# A three-helix minibinder on a hemerythrin-domain protein

## The starting design and how it sat

The target was a hemerythrin domain-containing protein from Archangium. Hemerythrin domains are typically bundles of helices that hold an iron centre.

Target sequence: MDAIELLTKQHRAVDQLCERFDNARKEEMLELLAQIAEMLTIHARIEEQHFYPFARQAGLQDLVDRSIADHTEVKRLLSDLLQCELDDPRINGLFDELKRSVRSHVQEEESVVFPRLKELSSDDRLRELGEVMNRAAMSVPQQEVLKIARGEVPSPPAGLR

The starting binder was a 72-residue minibinder with three helices, rich in acidic residues. The text below follows changes to its first two helices, the loop joining them, and the third helix.

Starting binder sequence: QIEEYLEEAEALFDELEGSADATIQALVLAYLLLKQLRKAADDGDDDDEEEIEEEIQEFIEELRELIEEFRQ

Predicted complex (target, then binder):
């Protein structure tokens, strides 16, 4: 599975979790928020650590800069949501903002970034990147979710900063 | 040793759940901790078991610190 296929599958998994949250009873809300926070953290981390440096080297610096800015906004909205008390009336509004931010980011990646990167990279290179990213996704520690919830915005991994 | 950490994590979760002021943050972290502990217990003879235990211990300590902040 190449890097773009991996990320696209993660985008669909997040979509499904968001749909489940929209229809969730109160008993289900906590588990779904935990799954969404975990998935978004893993997804953002592997993109920042591996996918975006690869895309920068392929020449997509301006698109990558916008994608990283999108991640910062998503992480902030996620942090605001996680800091709510269980019966906070802001939860549904914050979740709607989070969904819109995620969907806008995903649409730009799938409509612009991914097709451009496919033009610029070989299938073998994208497959190798996907293997690295998949291994990295399995090792993201839960403490990264905690950093987001405490308002700590992680820096992008080392690269052409 | 993992089973002892599971009992500790469940006790901490019960403490948070019984609190009137529990935040989504605390409950999400407790849920994720329990998920990891159960997964580690199921894996048994994994070569990474000691590293997983160290991560779980750090996670439990952060959860204890969160509970202490919340109670103040």
């Amino acid at each position: 599975m190449d890097a773009i296929e991996l990320l696209t599958k993660q985008h669909r998994a997040v979509d499904q979790l968001c749909e489940r949250f929209d229809n969730a009873r109160k008993e289900e809300m906590l588990e779904l928020l935990a799954q969404i926070a975990e998935m978004l953290t893993i997804h953002a981390r592997i993109e920042e650590q591996h996918f975006y440096p690869f895309a920068r080297q392929a020449g997509l610096q301006d698109l990558v800069d916008r994608s990283i800015a999108d991640h910062t906004e998503v992480k902030r909205l996620l942090s605001d949501l996680l800091q709510c008390e269980l019966d906070d009336p802001r939860i549904n509004g914050l979740f709607d903002e989070l969904k819109r931010s995620v969907r806008s980011h995903v649409q730009e990646e799938e409509s612009v970034v991914f097709p451009r990167l496919k033009e610029l990279s070989s299938d073998d290179r994208l497959r190798e990147l996907g293997e690295v990213m998949n291994r990295a996704a399995m090792s993201v520690p839960q403490q990264e979710v905690l950093k987001i919830a405490r308002g700590e915005v992680p820096s992008p991994p080392a690269g052409l900063r | 040793q993992i089973e002892e950490y599971l009992e500790e994590a469940e006790a901490l979760f019960d403490e948070l759940e019984g609190s009137a002021d529990a935040t989504i943050q605390a409950l999400v972290l407790a849920y994720l901790l329990l998920k990891q502990l159960r997964k580690a217990a199921d894996d048994g003879d994994d070569d990474d078991e000691e590293e997983i235990e160290e991560e779980i211990q750090e996670f439990i300590e952060e959860l204890r610190e969160l509970i202490e902040e919340f109670r103040q």

The structures and outcomes described here were all computed, not measured, so experiments might show something different. In the model, the starting design had no settled position on the target, so its contacts could not be read with any trust. Each variant was compared with the best design so far, called the baseline.

## Helix 2 and the chain around it

Consider Leu32 to Ala, in helix 2, together with Glu55 to Met, in helix 3. Relative to the baseline, the predicted affinity of this binder for the target was lowered. Neither design had a trustworthy pose, so contacts cannot explain the drop. Alanine does offer less greasy surface than leucine, which may have mattered, but the two substitutions were not separated. The baseline stayed as it was.

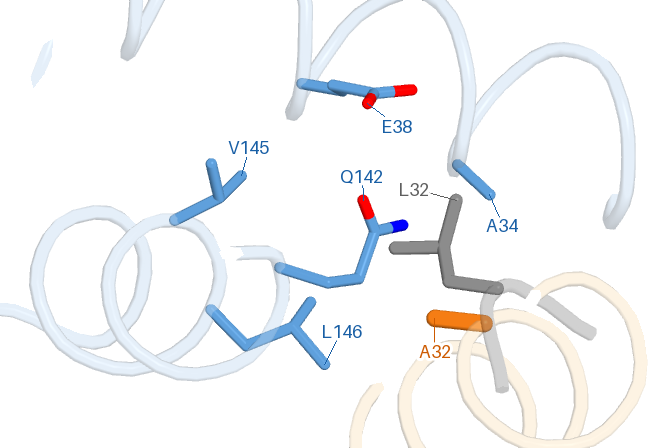
Leu32 to Ala on the binder, with the old side chain gray, the new one orange, and target residues Ala34, Glu38, Gln142, Val145 and Leu146 blue. Dashes in these pictures mark polar contacts in a single prediction; some don't hold up in repeat predictions, and the text doesn't count them.

The next variant combined Thr23 to Lys, in the loop before helix 2, with Gln36 to Leu, toward the far end of that helix. Its modelled interaction with the target suffered. Again there was no reliable pose before or after, so the structures gave no reason. One substitution added a positive charge and the other swapped a polar side chain for a greasy one, and either could have been responsible. Neither was kept.

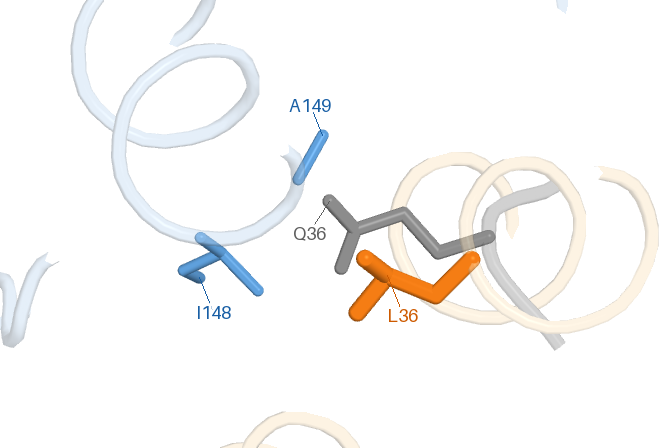
Gln36 to Leu, with the old binder laid onto the new pose, beside target residues Ile148 and Ala149.

In the third variant, Asp14 to Lys in helix 1 was paired with Ile24 to Leu at the start of helix 2. Its predicted target affinity was higher than the baseline's, and both substitutions were carried forward. The binder now had a confident modelled pose. Binder Leu24 sat among target residues Leu33, Leu81, Leu82, Cys84, Leu86 and Ile91, and its backbone hydrogen-bonded with the backbone of target Cys84. Lys14 made no lasting contact. A leucine probably suits such a greasy pocket, though the pairing leaves some credit possible for the charge change at position 14.

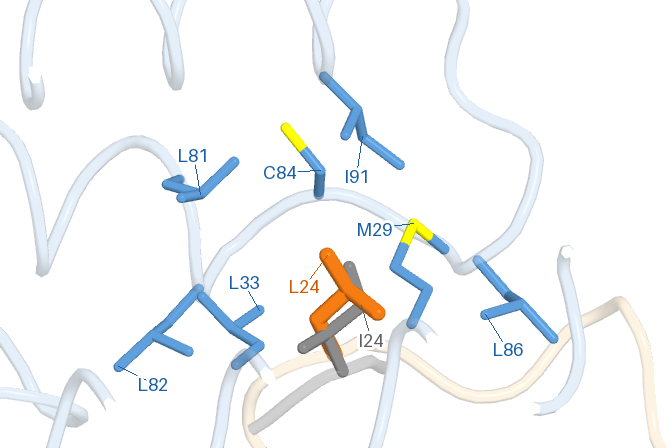
Ile24 to Leu, with target residues Met29, Leu33, Leu81, Leu82, Cys84, Leu86 and Ile91.

## Helix 2 and its approach from helix 1

Consider Val28 to Ala with Leu32 to Lys, both in helix 2. Relative to the new baseline, the expected affinity was much lower, and the substitutions were dropped. In the baseline, binder Val28 lay against target Leu33, Ala34 and Leu82, while binder Leu32 covered target Ala34 and Glu38. The variant had no dependable pose. Both changes took greasy surface away from a largely greasy patch, which probably weakened the hold. Lysine's charge did not rescue the pair, even with target Glu38 close to that position.

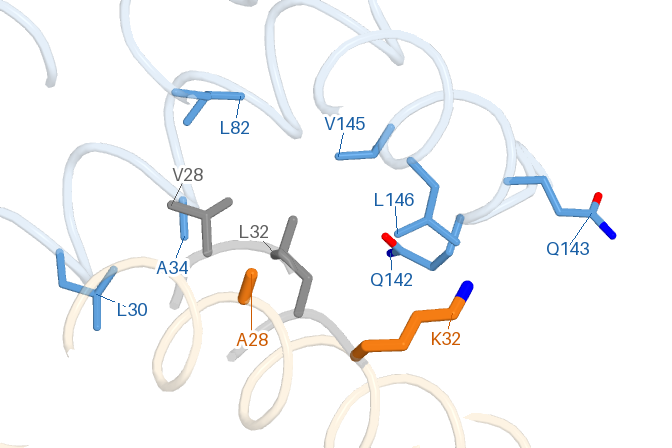
Val28 to Ala and Leu32 to Lys, with the variant laid onto the earlier design's pose, near target residues Leu30, Ala34, Leu82, Gln142, Gln143, Val145 and Leu146.

Next came Ala20 to Pro, in the loop, with Gln25 to Ala, in the first turns of helix 2. The interaction between this variant and the target was predicted to benefit, and it became the baseline. The contacts do not explain why. Pro20 only grazed target Glu85. Gln25 had touched target Leu82 and Ala149, and its side chain had hydrogen-bonded to the backbone of Ala149. Ala25 gave up everything at Ala149, but kept its contact with Leu82 and the backbone-to-backbone hydrogen bond there. The design improved despite having fewer contacts at position 25, and the share owed to each substitution is unknown.

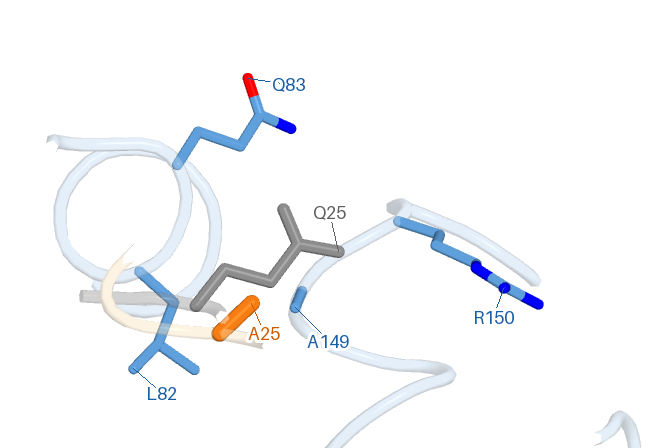
Gln25 to Ala, with target residues Leu82, Gln83, Ala149 and Arg150.

The following variant carried Ala25 to Thr and, in helix 3, Glu69 to Leu. Its predicted target affinity was similar to the baseline's, so neither substitution was adopted. Thr25 kept the backbone hydrogen bond with target Leu82 and added one from its side chain to the backbone of the same residue. Its packing moved from Leu82 to target Ala149. Elsewhere, binder Leu29 gained contact with target Val145, and binder Gln36 with target Val140. Residue 69 made no steady contact in either form. The new contacts brought no clear predicted gain, perhaps because one small side chain had simply replaced another at position 25.

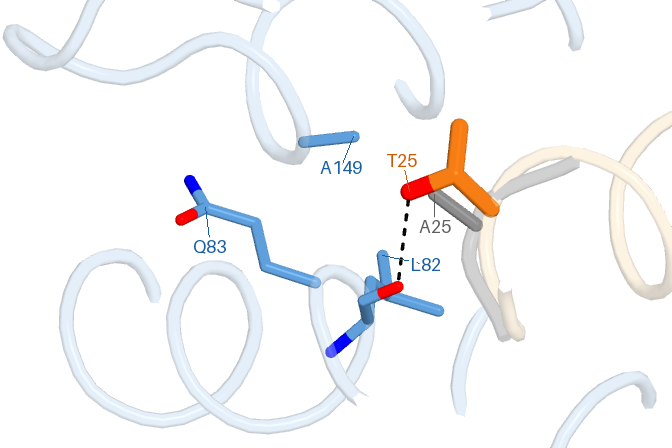
Ala25 to Thr, with target residues Leu82, Gln83 and Ala149.

Consider Phe13 to Val, in helix 1, with Thr23 to Met, in the loop. Relative to the baseline, the modelled affinity was far lower, and the baseline was retained. Binder Phe13 had rested on target Leu30. Thr23 had made only marginal contacts with target Leu82, Gln83, Cys84 and Glu85. With both changed, no trustworthy pose remained. Valine is smaller than phenylalanine and lacks its aromatic ring, so it may have covered Leu30 poorly, but the methionine could have contributed too.

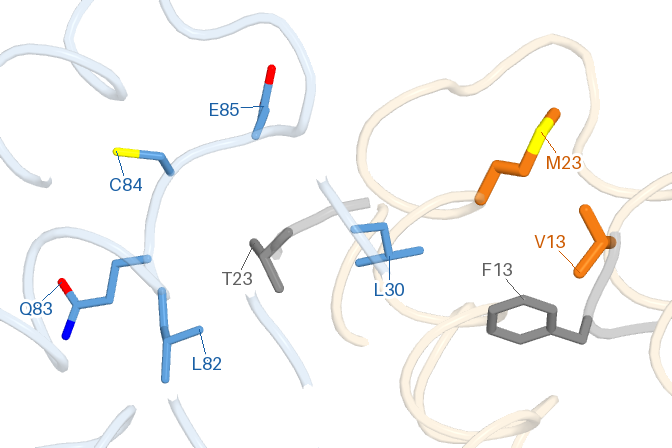
Phe13 to Val and Thr23 to Met, with the variant laid onto the earlier design's pose, near target residues Leu30, Leu82, Gln83, Cys84 and Glu85.

## The greasy face of helix 2

Two helix 2 residues changed next: Leu24 to Val and Leu29 to Ile. The predicted interaction suffered, and the baseline stood. Val24 still touched target Leu82, Cys84 and Leu86, but lost Leu33, Leu81 and Ile91. Its backbone kept the hydrogen bond with Cys84 and lost the one with Leu82. Binder Leu29 had lain against target Gln142, Leu146 and Leu160, whereas Ile29 met only Ala149. Valine is shorter than leucine and probably filled the pocket less well, although the change at position 29 also cost contacts.

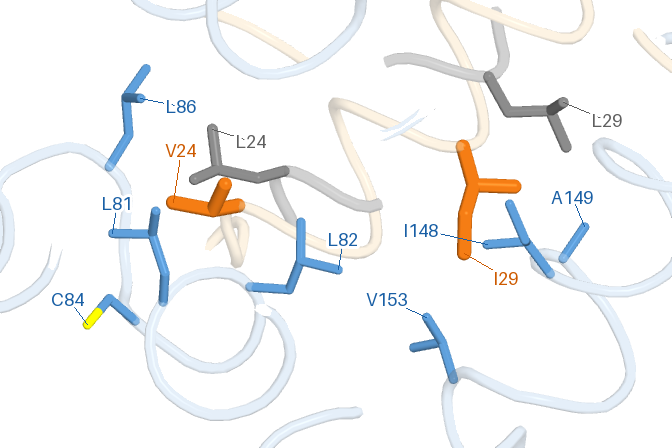
Leu24 to Val and Leu29 to Ile, with target residues Leu81, Leu82, Cys84, Leu86, Ile148, Ala149 and Val153.

The next pair was Val28 to Leu and Leu33 to Phe, again in helix 2. This variant's expected target affinity was far lower than the baseline's, and neither substitution was kept. Leu28 still touched target Ala34 and Leu82 but lost target Leu33. At binder position 33, contact shifted from target Gln142 to Leu160. Binder Glu17, in helix 1, also let go of target Leu30. Both new side chains were larger, and the extra bulk may have fitted badly, though these modest losses do not fully account for so large a drop.

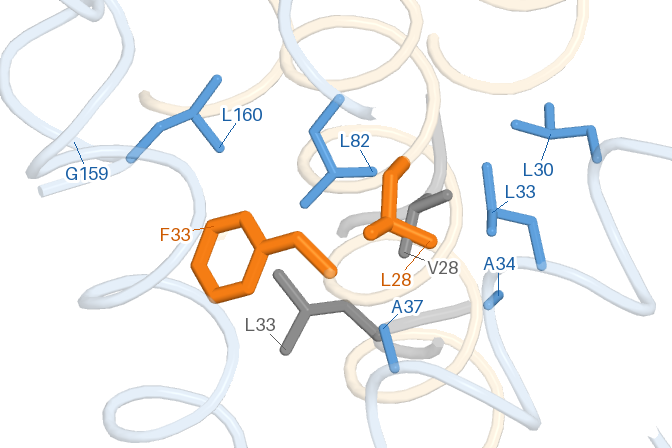
Val28 to Leu and Leu33 to Phe, with target residues Leu30, Leu33, Ala34, Ala37, Leu82, Gly159 and Leu160.

Consider Leu24 to Arg with Val28 to Ile. Relative to the baseline, the predicted affinity was much lower, and the pair was set aside. The baseline's Leu24 filled the greasy pocket and made backbone hydrogen bonds with both target Leu82 and Cys84. Val28 sat beside it on target Leu33, Ala34 and Leu82. No reliable pose survived the change. Arginine's charge probably suited the pocket poorly, while the part played by isoleucine remains open.

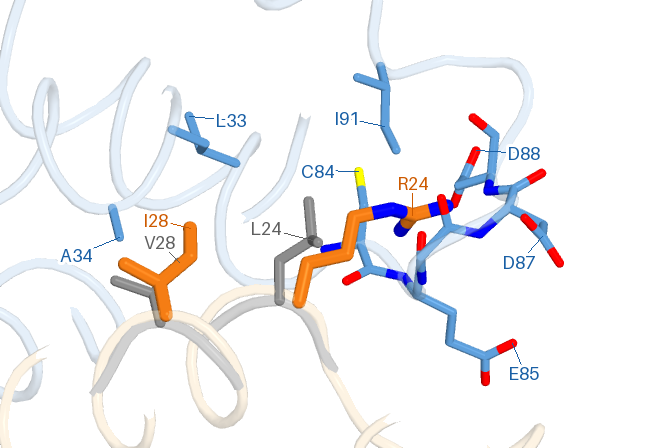
Leu24 to Arg and Val28 to Ile, with the variant laid onto the earlier design's pose, near target residues Leu33, Ala34, Cys84, Glu85, Leu86, Asp87, Asp88 and Ile91.

Position 28 changed again in a variant that joined Val28 to Pro with Tyr31 to Lys. The modelled interaction suffered badly, and the baseline was unchanged. Binder Tyr31 had lain across target Glu31 and Ala34, next to the patch covered by Val28. Neither set of contacts could be trusted in the variant. Proline tends to disrupt a helix, a likely problem in the middle of helix 2. Lysine also removed an aromatic ring, so the blame cannot be divided.

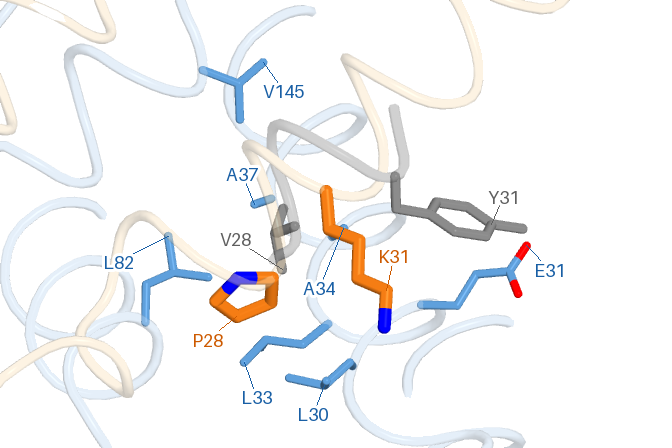
Val28 to Pro and Tyr31 to Lys, with target residues Leu30, Glu31, Leu33, Ala34, Ala37, Leu82 and Val145.

## The far end and the middle of helix 2

Farther along the helix, Lys35 to Arg was combined with Gln36 to Asp. The predicted target affinity was higher than the baseline's, and both substitutions were carried forward. Arg35 preserved the salt bridge that Lys35 had made with target Glu38. Asp36 preserved the hydrogen bond to target Gln142, but placed a second negative charge near Glu38, which would normally be unfavorable. The contacts therefore leave the improvement unexplained.

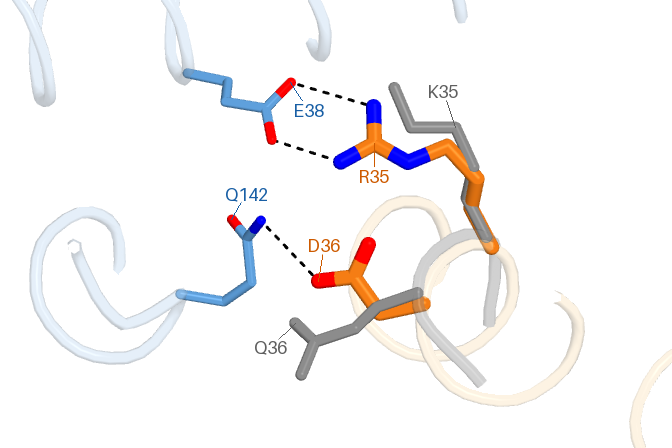
Lys35 to Arg and Gln36 to Asp, with target residues Glu38 and Gln142.

Consider Val28 to Leu with Leu32 to Gly. Relative to the updated baseline, the expected affinity was far lower, and the baseline held. Binder Leu32 had by now been touching target Gln142 as well as Ala34 and Glu38, alongside Val28 on its own greasy patch. The variant showed no dependable pose. Glycine has no side chain to cover those residues, a probable part of the loss, with leucine at position 28 a possible contributor.

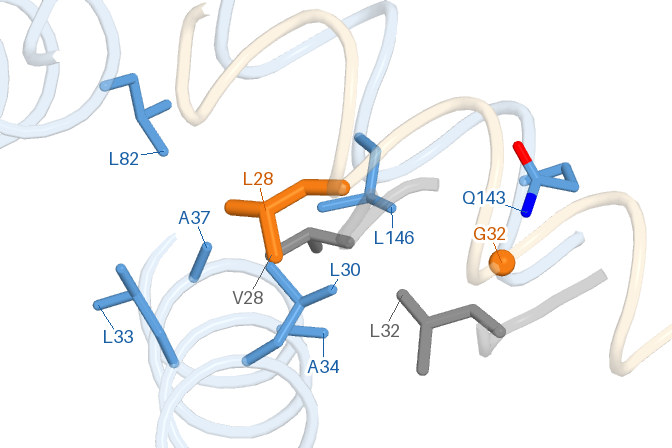
Val28 to Leu and Leu32 to Gly, with target residues Leu30, Leu33, Ala34, Ala37, Leu82, Gln143 and Leu146.

Another variant paired Leu24 to Lys with Val28 to Leu. Its interaction with the target was predicted to suffer severely, and neither substitution was retained. The pocket contacts of Leu24 and the neighboring contacts of Val28 could no longer be placed with confidence. As with arginine, a charged lysine was probably a poor match for the greasy surroundings of position 24.

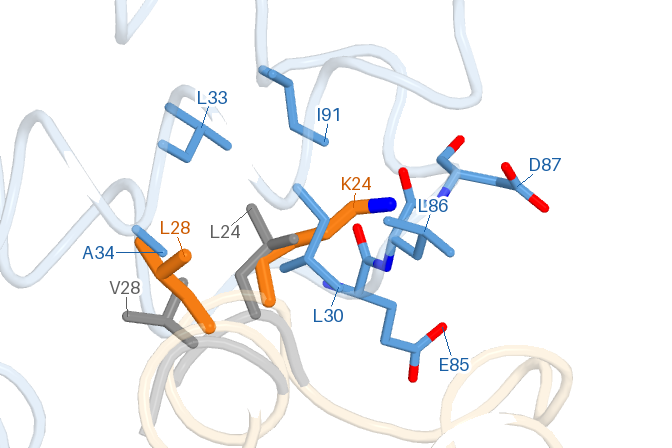
Leu24 to Lys and Val28 to Leu, with the variant laid onto the earlier design's pose, near target residues Leu30, Leu33, Ala34, Glu85, Leu86, Asp87 and Ile91.

Thr23 to Val, in the loop, was then joined with Val28 to Thr. The predicted target affinity was far lower than the baseline's, so the baseline stayed. Here the binder settled into a different pose. Val23 only brushed target Ser79. Thr28 touched target Ala37 and hydrogen-bonded to target Thr41, having left Leu33, Ala34 and Leu82. Threonine is more polar than valine and may have been less at home on that greasy patch, though either substitution could have helped shift the pose.

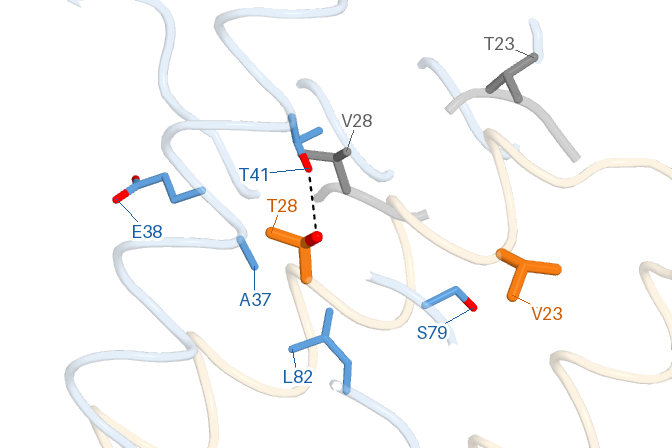
Thr23 to Val and Val28 to Thr, with the old binder laid onto the new pose, near target residues Ala37, Glu38, Thr41, Ser79 and Leu82.

## Where the loop meets helix 2

Consider Asp21 to Lys, in the loop, with Ala26 to Asp, in helix 2. Relative to the baseline, the modelled affinity was raised, and both substitutions were carried forward. Asp21 had placed a negative charge near target Glu85. Lys21 reversed that charge and made slight contact with the same glutamate. Binder Thr23 also gained contact with target Gln83, while residue 26 touched nothing steadily before or after. Relief of the like-charge clash is a plausible reason, but the change at position 26 was never tested alone.

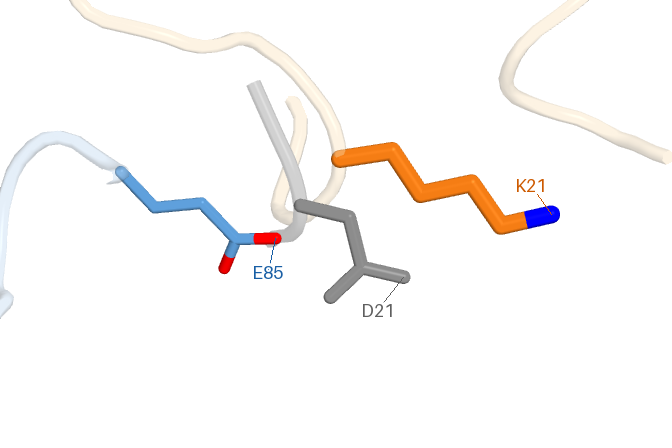
Asp21 to Lys, with target residue Glu85.

Leu24 to Glu and Ala25 to Pro, adjacent in helix 2, made up the next variant. The predicted interaction suffered greatly, and the baseline was kept. Leu24 had filled the greasy pocket, and the backbones of both residues had hydrogen-bonded with target Leu82. No trustworthy pose remained. A negative charge probably sat badly in that pocket, but proline may also have disturbed the backbone contacts, so the two effects cannot be separated.

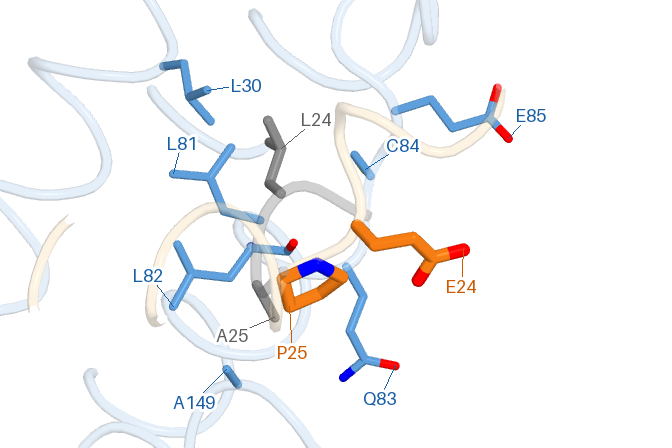
Leu24 to Glu and Ala25 to Pro, with target residues Leu30, Leu81, Leu82, Gln83, Cys84, Glu85 and Ala149.

## The finished interface

The best design overall was the one carrying Asp14 to Lys, Ala20 to Pro, Asp21 to Lys, Ile24 to Leu, Gln25 to Ala, Ala26 to Asp, Lys35 to Arg and Gln36 to Asp. Its predicted affinity was far higher than that of the starting design, and its modelled pose was confident.

Final binder sequence: QIEEYLEEAEALFKELEGSPKATLADLVLAYLLLRDLRKAADDGDDDDEEEIEEEIQEFIEELRELIEEFRQ

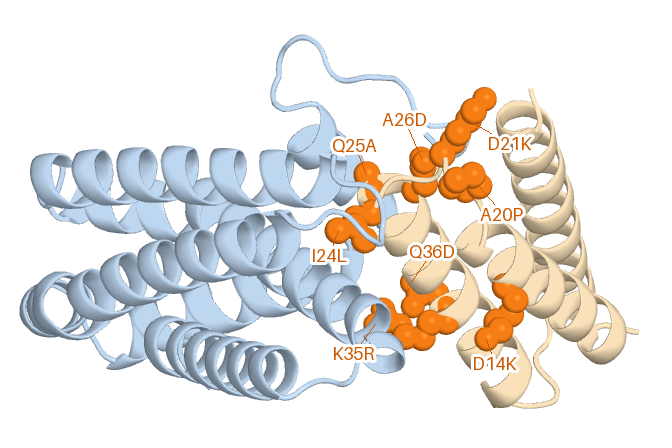
The whole final complex, with the target pale blue, the binder pale orange, and side chains that differ from the start shown as orange spheres.

## What this target wants from a binder

The predictions favor a greasy strip along helix 2, supported by helix 1. Position 24 is its clearest anchor, and leucine is the favored side chain. Valine lost contacts there, and variants with arginine, lysine or glutamate fared far worse, although each had a partner substitution.

Position 28 favors valine. Alanine, leucine, isoleucine, proline and threonine all appeared in much weaker variants, again never alone. Position 32 favors leucine over alanine, lysine or glycine, with the same caution. Phe13 on target Leu30 and Tyr31 on target Glu31 and Ala34 also look worth keeping, on the thinner evidence of one paired variant each.

Position 25 seems to accept a small side chain, alanine or threonine, while its backbone meets target Leu82. Proline there is best avoided. Around the greasy strip, charge deserves attention: a positive residue at 35 can pair with target Glu38, and lysine at 21 appears to suit target Glu85 better than aspartate. Position 36 can stay polar and reach target Gln142, and aspartate was accepted there despite nearby Glu38. The predictions thus favor keeping charge out of the pocket at 24, proline out of helix 2, and the greasy side chains at 28 and 32 unchanged.